# Nanobody replacements at the PemK interface

Target, the growth inhibitor PemK from Methanolobus halotolerans: MMRHGNTWKKSGSRKNMIAKWEVAVVDYPFTDGSGKKLRPTLVLTDPIQNDVILCQVTTKKPQDNYAVTLTSADMEYGPIKYPSWIRINKIFTLETKFIEFSIGKINQSKQHEVSSVLAKLFKNT

Starting nanobody: QVQLQESGGGLVQAGGSLRLSCAASGNSIGDNIYGWYRQAPGKEREFVAAILSNGGTYYADSVKGRFTISRDNAKNTVYLQMNSLKPEDTAVYYCASVENYYWGQGTQVTVSS

In silico complex, binder last:
């Protein structure tokens, strides 16, 4: 089957079946009562009883040692144009219903790198 | 340090159209993800549309087929073309530079029946 540009269904609906290693945009509630805001994330687990564990993605390089780069070369699908950072230490849990959409998935090489930094985080702390 | 300026809101009759604009400034690096969300009186903010740096687009079910998001990467400007407007589309519309974690002040859209 052939994909024809962006004319195929590109619904912005929530994904109840999000998967590990996807880069997802979530509607995250803030604890300061400011409401909910869209946040880019990397999904670190498949759903566990409708919850996923995620970490933050950002355009700004963090000053800690637990961030890795994310570039177009790191995407299995859903390529991006501008360099970003995956913040491995900025981990949180979220219900899958708050995931607005997935933009793509990181490739196996980047998955291995993220896994290595995760191990470093939990071993050294 | 991204500044977002929304414009193009206003009052329109049901069935009408509006085009919202969101200009990002104060950042030399673009964002892979720009989006729009909205908040009606007494309601939580909800996702409306997003556009990726590669041109991919996403829409909430309530607006797909009626709204079109587009972007001009050279100008760091995002547009939301809103057609076939309904009273239910009445809200303050917010632009977001999602990876920069910045959101604008919003622009009011009011759709009268």
């Amino acid at each position: 089957m052939m994909r024809h540009g962006n004319t195929w269904k590109k619904s912005g609906s929530r994904k109840n079946m999000i998967a590990k290693w996807e880069v997802a945009v979530v509607d995250y509630p803030f604890t300061d009562g400011s409401g909910k805001k869209l946040r880019p994330t990397l999904v670190l687990t498949d759903p566990i009883q409708n919850d996923v564990i995620l970490c933050q993605v950002t355009t700004k390089k963090p000053q800690d040692n637990y961030a890795v780069t994310l570039t177009s070369a790191d995407m299995e699908y859903g390529p991006i144009k501008y360099p970003s950072w995956i913040r491995i230490n900025k981990i949180f849990t979220l219900e899958t219903k708050f995931i607005e959409f997935s933009i793509g998935k990181i490739n196996q090489s980047k998955q291995h790198e993220v896994s290595s930094v995760l191990a470093k985080l939990f071993k050294n702390t | 340090q991204v500044q977002l300026q929304e414009s193009g809101g206003g009052l329109v009759q049901a069935g009408g159209s509006l085009r919202l604009s969101c200009a990002a400034s104060g950042n030399s690096i673009g964002d892979n993800i720009y989006g729009w969300y909205r908040q009606a009186p007494g309601k939580e903010r909800e996702f409306v549309a997003a556009i990726l740096s590669n041109g991919g687009t996403y829409y909430a079910d309530s607006v797909k087929g009626r709204f079109t998001i587009s972007r001009d990467n050279a100008k760091n400007t995002v547009y939301l073309q809103m057609n076939s407007l309904k009273p239910e589309d009445t809200a303050v519309y917010y632009c977001a530079s999602v990876e920069n974690y910045y959101w604008g002040q919003g622009t009011q859209v009011t759709v009268s029946s």

The starting site spanned the target's strand residues V25, L38, P40, F101 and I103 and its P79–Y82 loop. Numbering is sequential along each chain, and residues not marked as the target's are the binder's. All structures and binding outcomes were computed rather than measured. Each step modified the best design so far, the incumbent, and was compared with it.

## CDR contacts with the loop and strands

In the presence of S53->W, predicted binding appeared greatly diminished. In CDR2, S53 had rested against target K81 and Y82 and hydrogen-bonded to the former's backbone. The variant had no reliable pose, perhaps because tryptophan did not fit there.

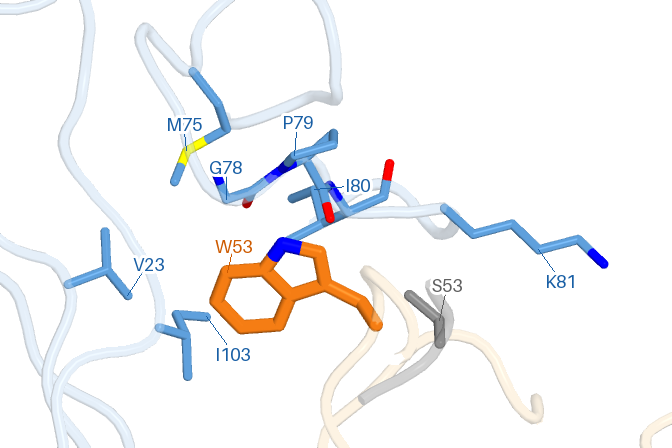
S53->W overlaid on the earlier pose near target P79, I80 and K81, with the old side chain gray, the new one orange and target residues blue. Dashes in these pictures mark polar contacts in a single prediction; the discussion ignores those that don't recur across predictions.

The combination N32->V, Y59->G and Y102->L was expected to weaken the complex severely, and its placement was uncertain. Only N32, in CDR1, had been well engaged, hydrogen-bonding to target K81, Y82 and S84. Valine's side chain cannot do that, although the other replacements may have mattered too.

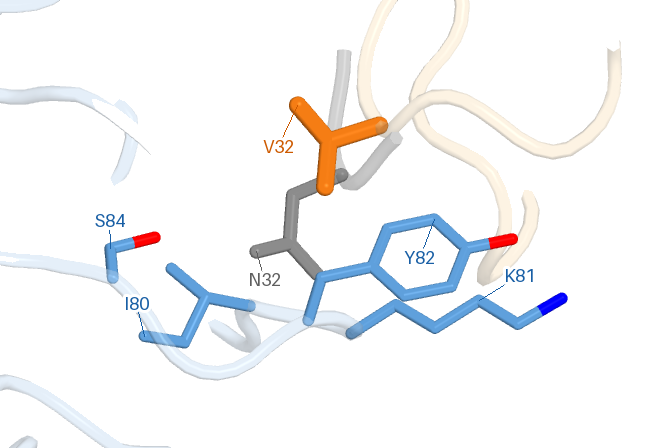
N32->V beside target I80, K81, Y82 and S84.

For I33->V, T57->S and Y58->V, binding was expected to fall sharply. I33 had touched target V25, while Y58 lay against target F101 and bonded to the backbone of target S102. Smaller side chains may have lost that packing, but no dependable structure emerged.

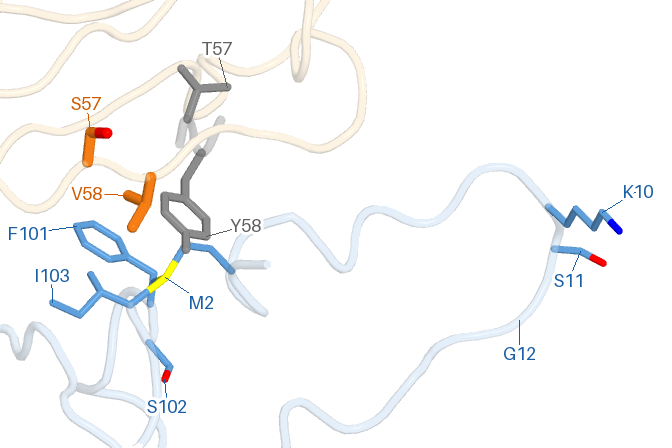
Y58->V and T57->S near target S11, F101 and S102.

When L52->S, Y58->F and Y102->T went into the binder, predicted affinity dropped steeply and the pose was unresolved. Serine plausibly gave up L52's hydrophobic contact with target I103, and phenylalanine lacks tyrosine's hydrogen-bonding hydroxyl.

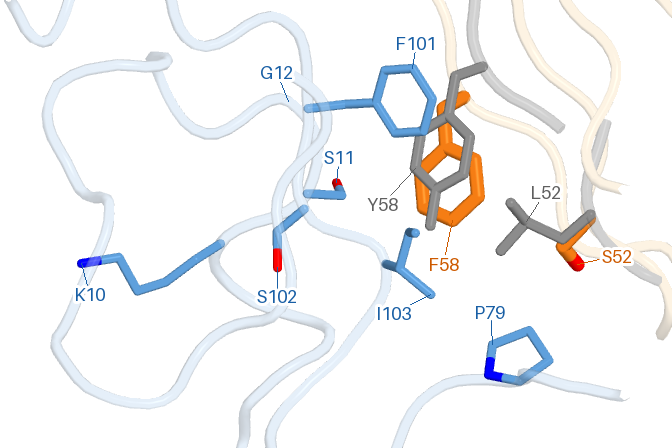
Y58->F and L52->S near target F101, S102 and I103.

The variant with N32->T and Y101->R was modelled as a badly compromised binder with no settled position. In CDR3, Y101 had packed against target R39 and P40 and bonded to the backbone of target V57. Repulsion from target R39 or loss of N32's bonds could have contributed.

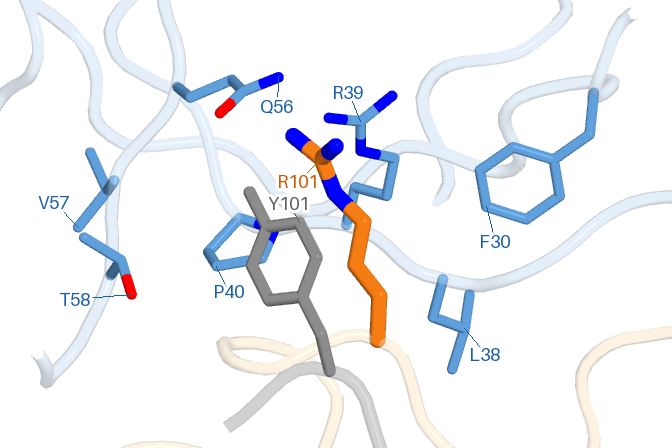
Y101->R overlaid on the earlier pose near target R39, P40 and V57.

With G30->A and Y58->R present, predicted binding appeared much reduced. G30, in CDR1, had only grazed target T59 and Y82. Without a trustworthy pose, losing glycine's flexibility could not be separated from losing the Y58 ring.

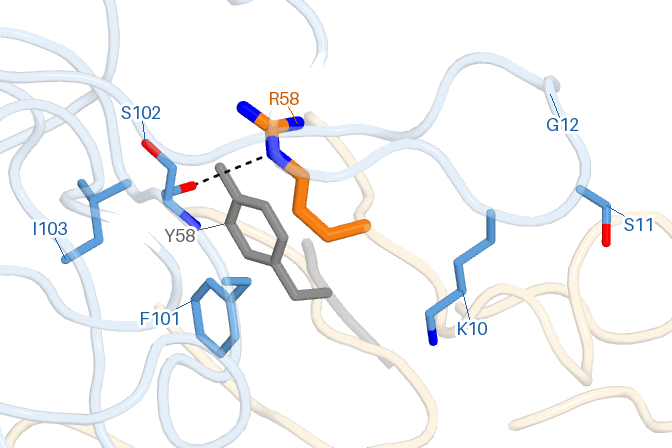
Y58->R near target F101, S102 and I103.

Together, G56->S, Y58->R and Y101->N were expected to strengthen the complex, and this variant replaced the starting design as incumbent. R58 still packed against target F101 and bonded to the backbone of both target S102 and I103, a natural role for a long side chain tipped with hydrogen-bond donors. N101 met target K37 and L38, bonding to the latter's backbone, while S56 had no lasting contact.

The binder also shifted, and G30 took over N32's bonds to target K81 and Y82. Because R58 appeared in the previous step too, it did not guarantee a gain by itself.

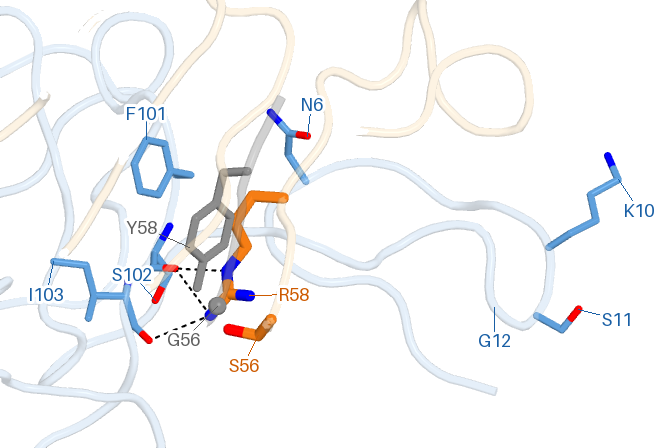
Y58->R and G56->S near target N6, F101, S102 and I103.

## The hydrophobic surface under CDR2 and CDR3

For L52->I, binding was expected to fall sharply, with no reliable pose. L52 had contacted target P79 and I103. Isoleucine is equally large but branches nearer the backbone, so shape probably mattered here as well as hydrophobicity.

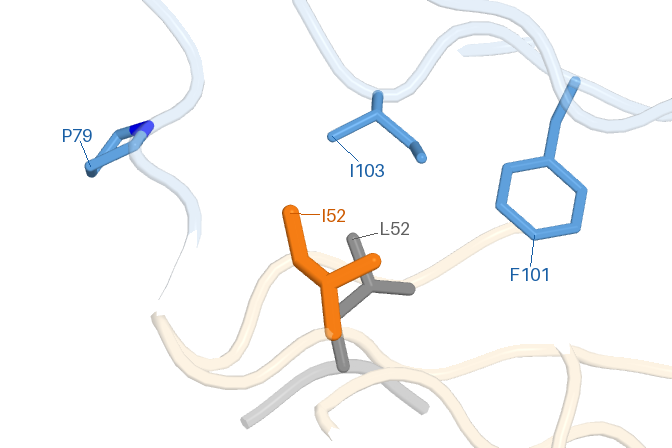
L52->I among target P79, F101 and I103.

When N54->D and E99->L were introduced, predicted affinity rose, and both were carried forward. D54 touched target P79 as N54 had. E99 had no stable contact in the incumbent, whereas L99 reached the nonpolar target V25 and P40. The pose shifted, with V98 trading target V25 for target F101. The leucine packing was a plausible cause, though this step did not isolate it.

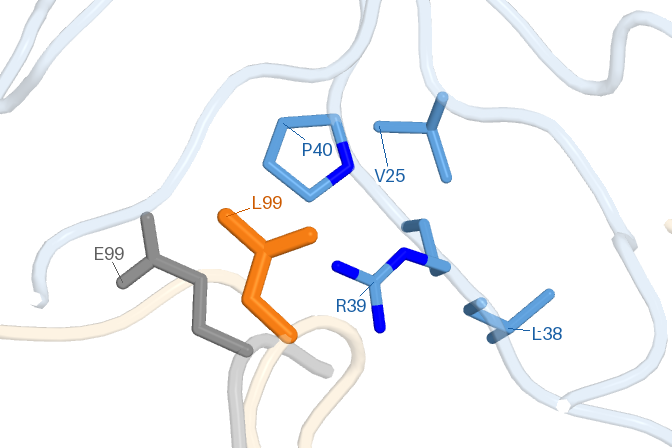
E99->L near target V25, L38 and P40.

Variant L99->D behaved as a weaker binder in the prediction. The pose moved, and aspartate lost the contacts with target V25 and P40. Both acids had now failed to engage this patch, suggesting that it preferred a hydrophobic partner.

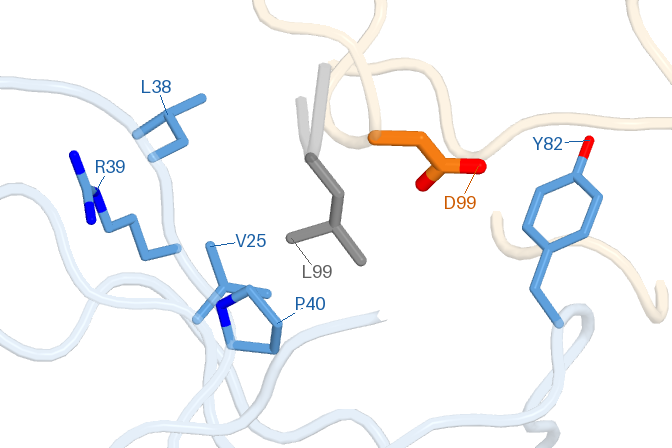
L99->D near target V25, R39 and P40.

## CDR2 and its neighbours

In the presence of S56->K, predicted binding appeared greatly diminished. Neither side chain held a target contact, and although V98 replaced L99 against target V25, the contacts did not explain so large a loss.

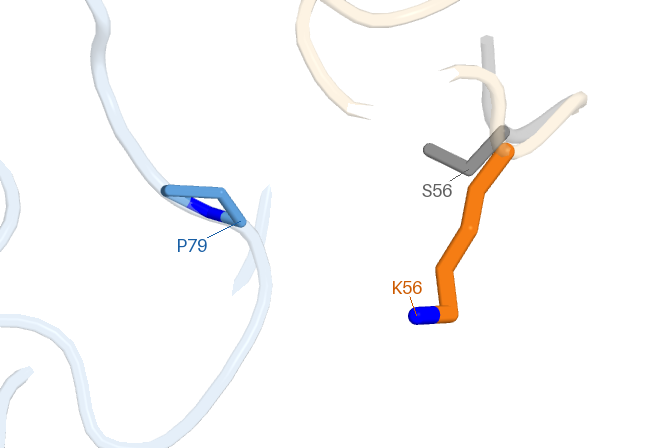
S56->K near target P79.

R58->W was expected to weaken the complex severely. Tryptophan packed against target W8 and F101 but lost the backbone bonds to target S102 and I103. As the binder moved, L99 left target V25 and N101 lost its bond to target L38. Added aromatic surface apparently could not make up for these losses.

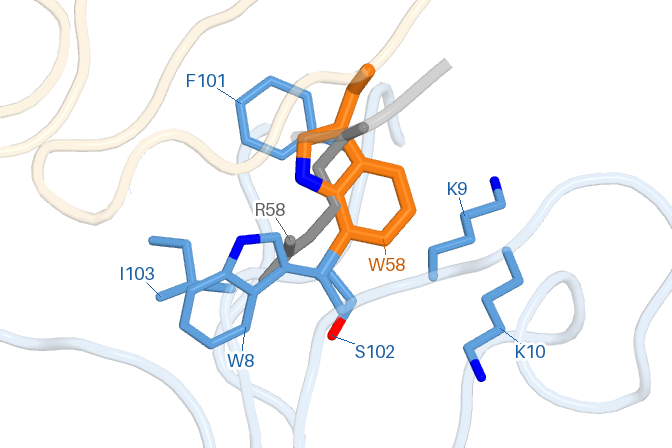
R58->W near target W8, F101, S102 and I103.

For S53->W, binding was now expected to rise, and the variant became the incumbent. S53 had only brushed target P79 and K81, whereas the broad indole covered target P79, I80, K81 and I103. G30 also regained a backbone bond to target K81. The same replacement had been very damaging in the starting design, so the intervening shifts had probably made room for it.

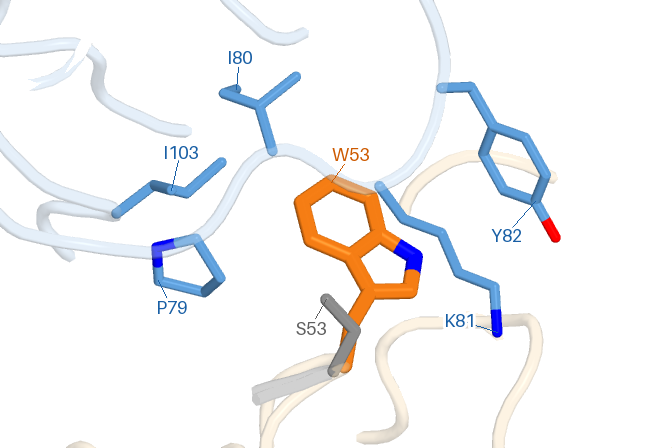
S53->W beside target P79, I80, K81 and I103.

When V98->I was put into CDR3, predicted affinity roughly held, and the incumbent kept valine. Both side chains contacted target L38 and F101, so the extra carbon seemed to add little.

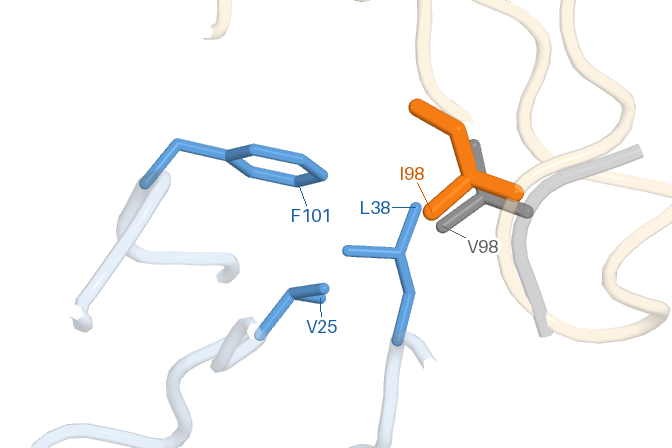
V98->I near target V25, L38 and F101.

## CDR1 and CDR2 around the target loop

The variant with G30->D and S56->H was modelled as a compromised binder. D30 kept the backbone bond to target K81 and added a salt bridge, but D31 lost its own bridge to that lysine, suggesting a mere exchange of partners. H56 made no lasting contact, Y37 lost a bond to target E100, and L52 left target I103.

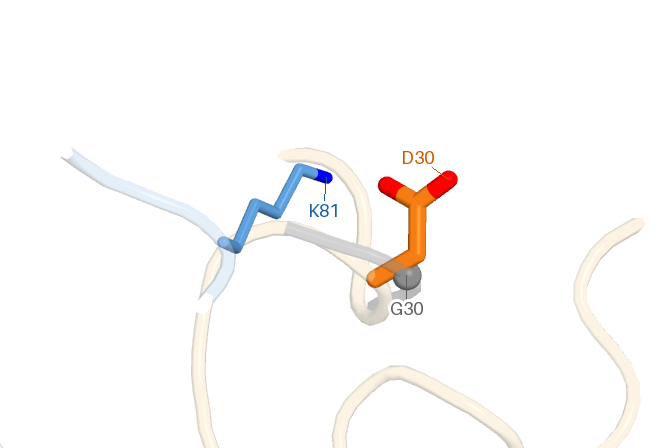
G30->D beside target K81.

With W53->E, S56->I and R58->Y present, predicted binding appeared much reduced. E53 only skimmed target K81, and Y58 lacked arginine's bond to target I103. In the shifted pose I56 reached target R3 and W8, apparently too little to compensate.

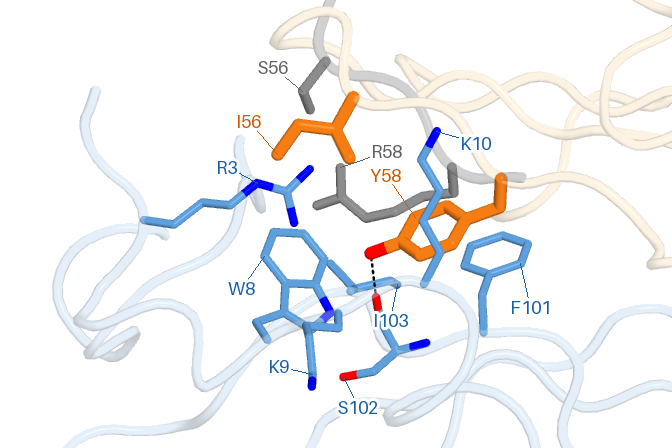
R58->Y and S56->I near target R3, W8, F101 and S102.

I33->V with Y59->I was expected to leave the complex about as stable, and neither was kept. I33 had packed against target F101 and I103, while valine scarcely reached the former, suggesting that this packing was dispensable. Position 59 stayed out of steady contact.

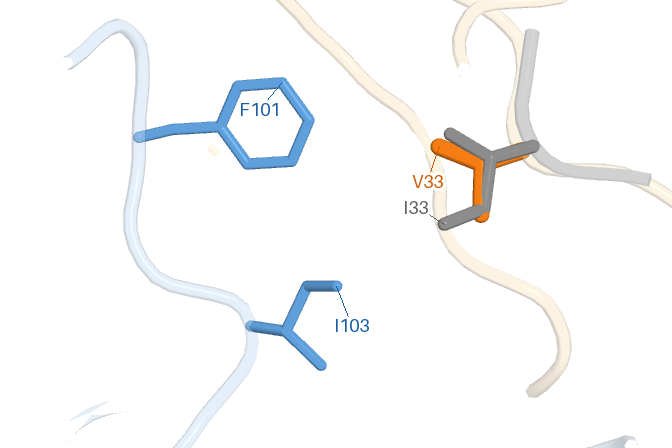
I33->V near target F101 and I103.

For G30->N, W53->Y and N101->I, binding was expected to fall. N30 preserved the backbone bond to target K81, but Y53 covered only target K81 and Y82. I101 touched target L38 without bonding to its backbone, and W103 lost contact with that leucine. Any of these changes could have contributed.

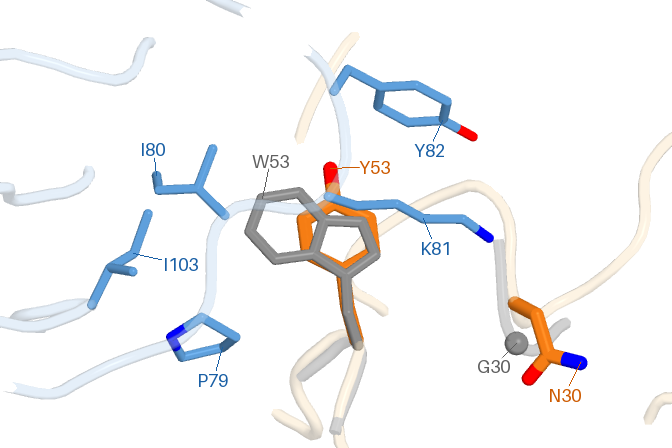
W53->Y and G30->N near target P79, K81, Y82 and I103.

## What PemK wants from a binder

The best design carried S53->W, N54->D, G56->S, Y58->R, E99->L and Y101->N, and was predicted to bind far better than the start.

Final sequence: QVQLQESGGGLVQAGGSLRLSCAASGNSIGDNIYGWYRQAPGKEREFVAAILWDGSTRYADSVKGRFTISRDNAKNTVYLQMNSLKPEDTAVYYCASVLNNYWGQGTQVTVSS

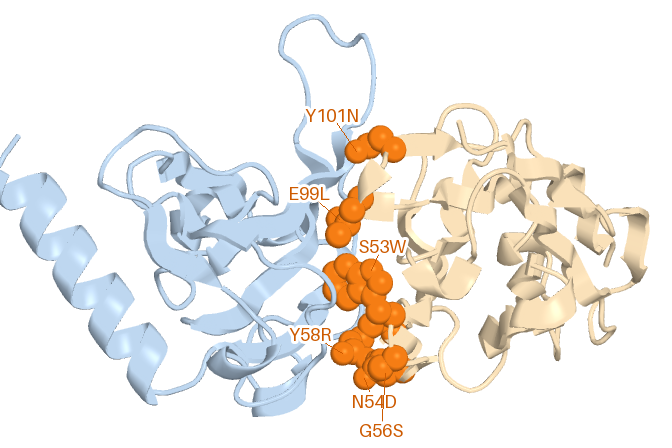
The final complex, with the target pale blue, the binder pale orange and side chains that differ from the start as orange spheres.

The predictions favored well-fitted hydrophobic side chains: leucine at 52 against target P79, F101 and I103, tryptophan at 53 across the target loop, and leucine at 99 on target V25 and P40. Valine or isoleucine served at 98, covering target L38 and F101 alongside framework Y37 and F47.

Around this packing, the favored designs bonded to the target's backbone, through arginine at 58 to target S102 and I103 and through asparagine at 101 to target L38. G30 and D31 held target K81 and Y82.

The predictions argued against isoleucine at 52, lysine at 56, tryptophan at 58 and an acid at 99. They also depended on context: tryptophan at 53 helped only after other replacements had repositioned the binder.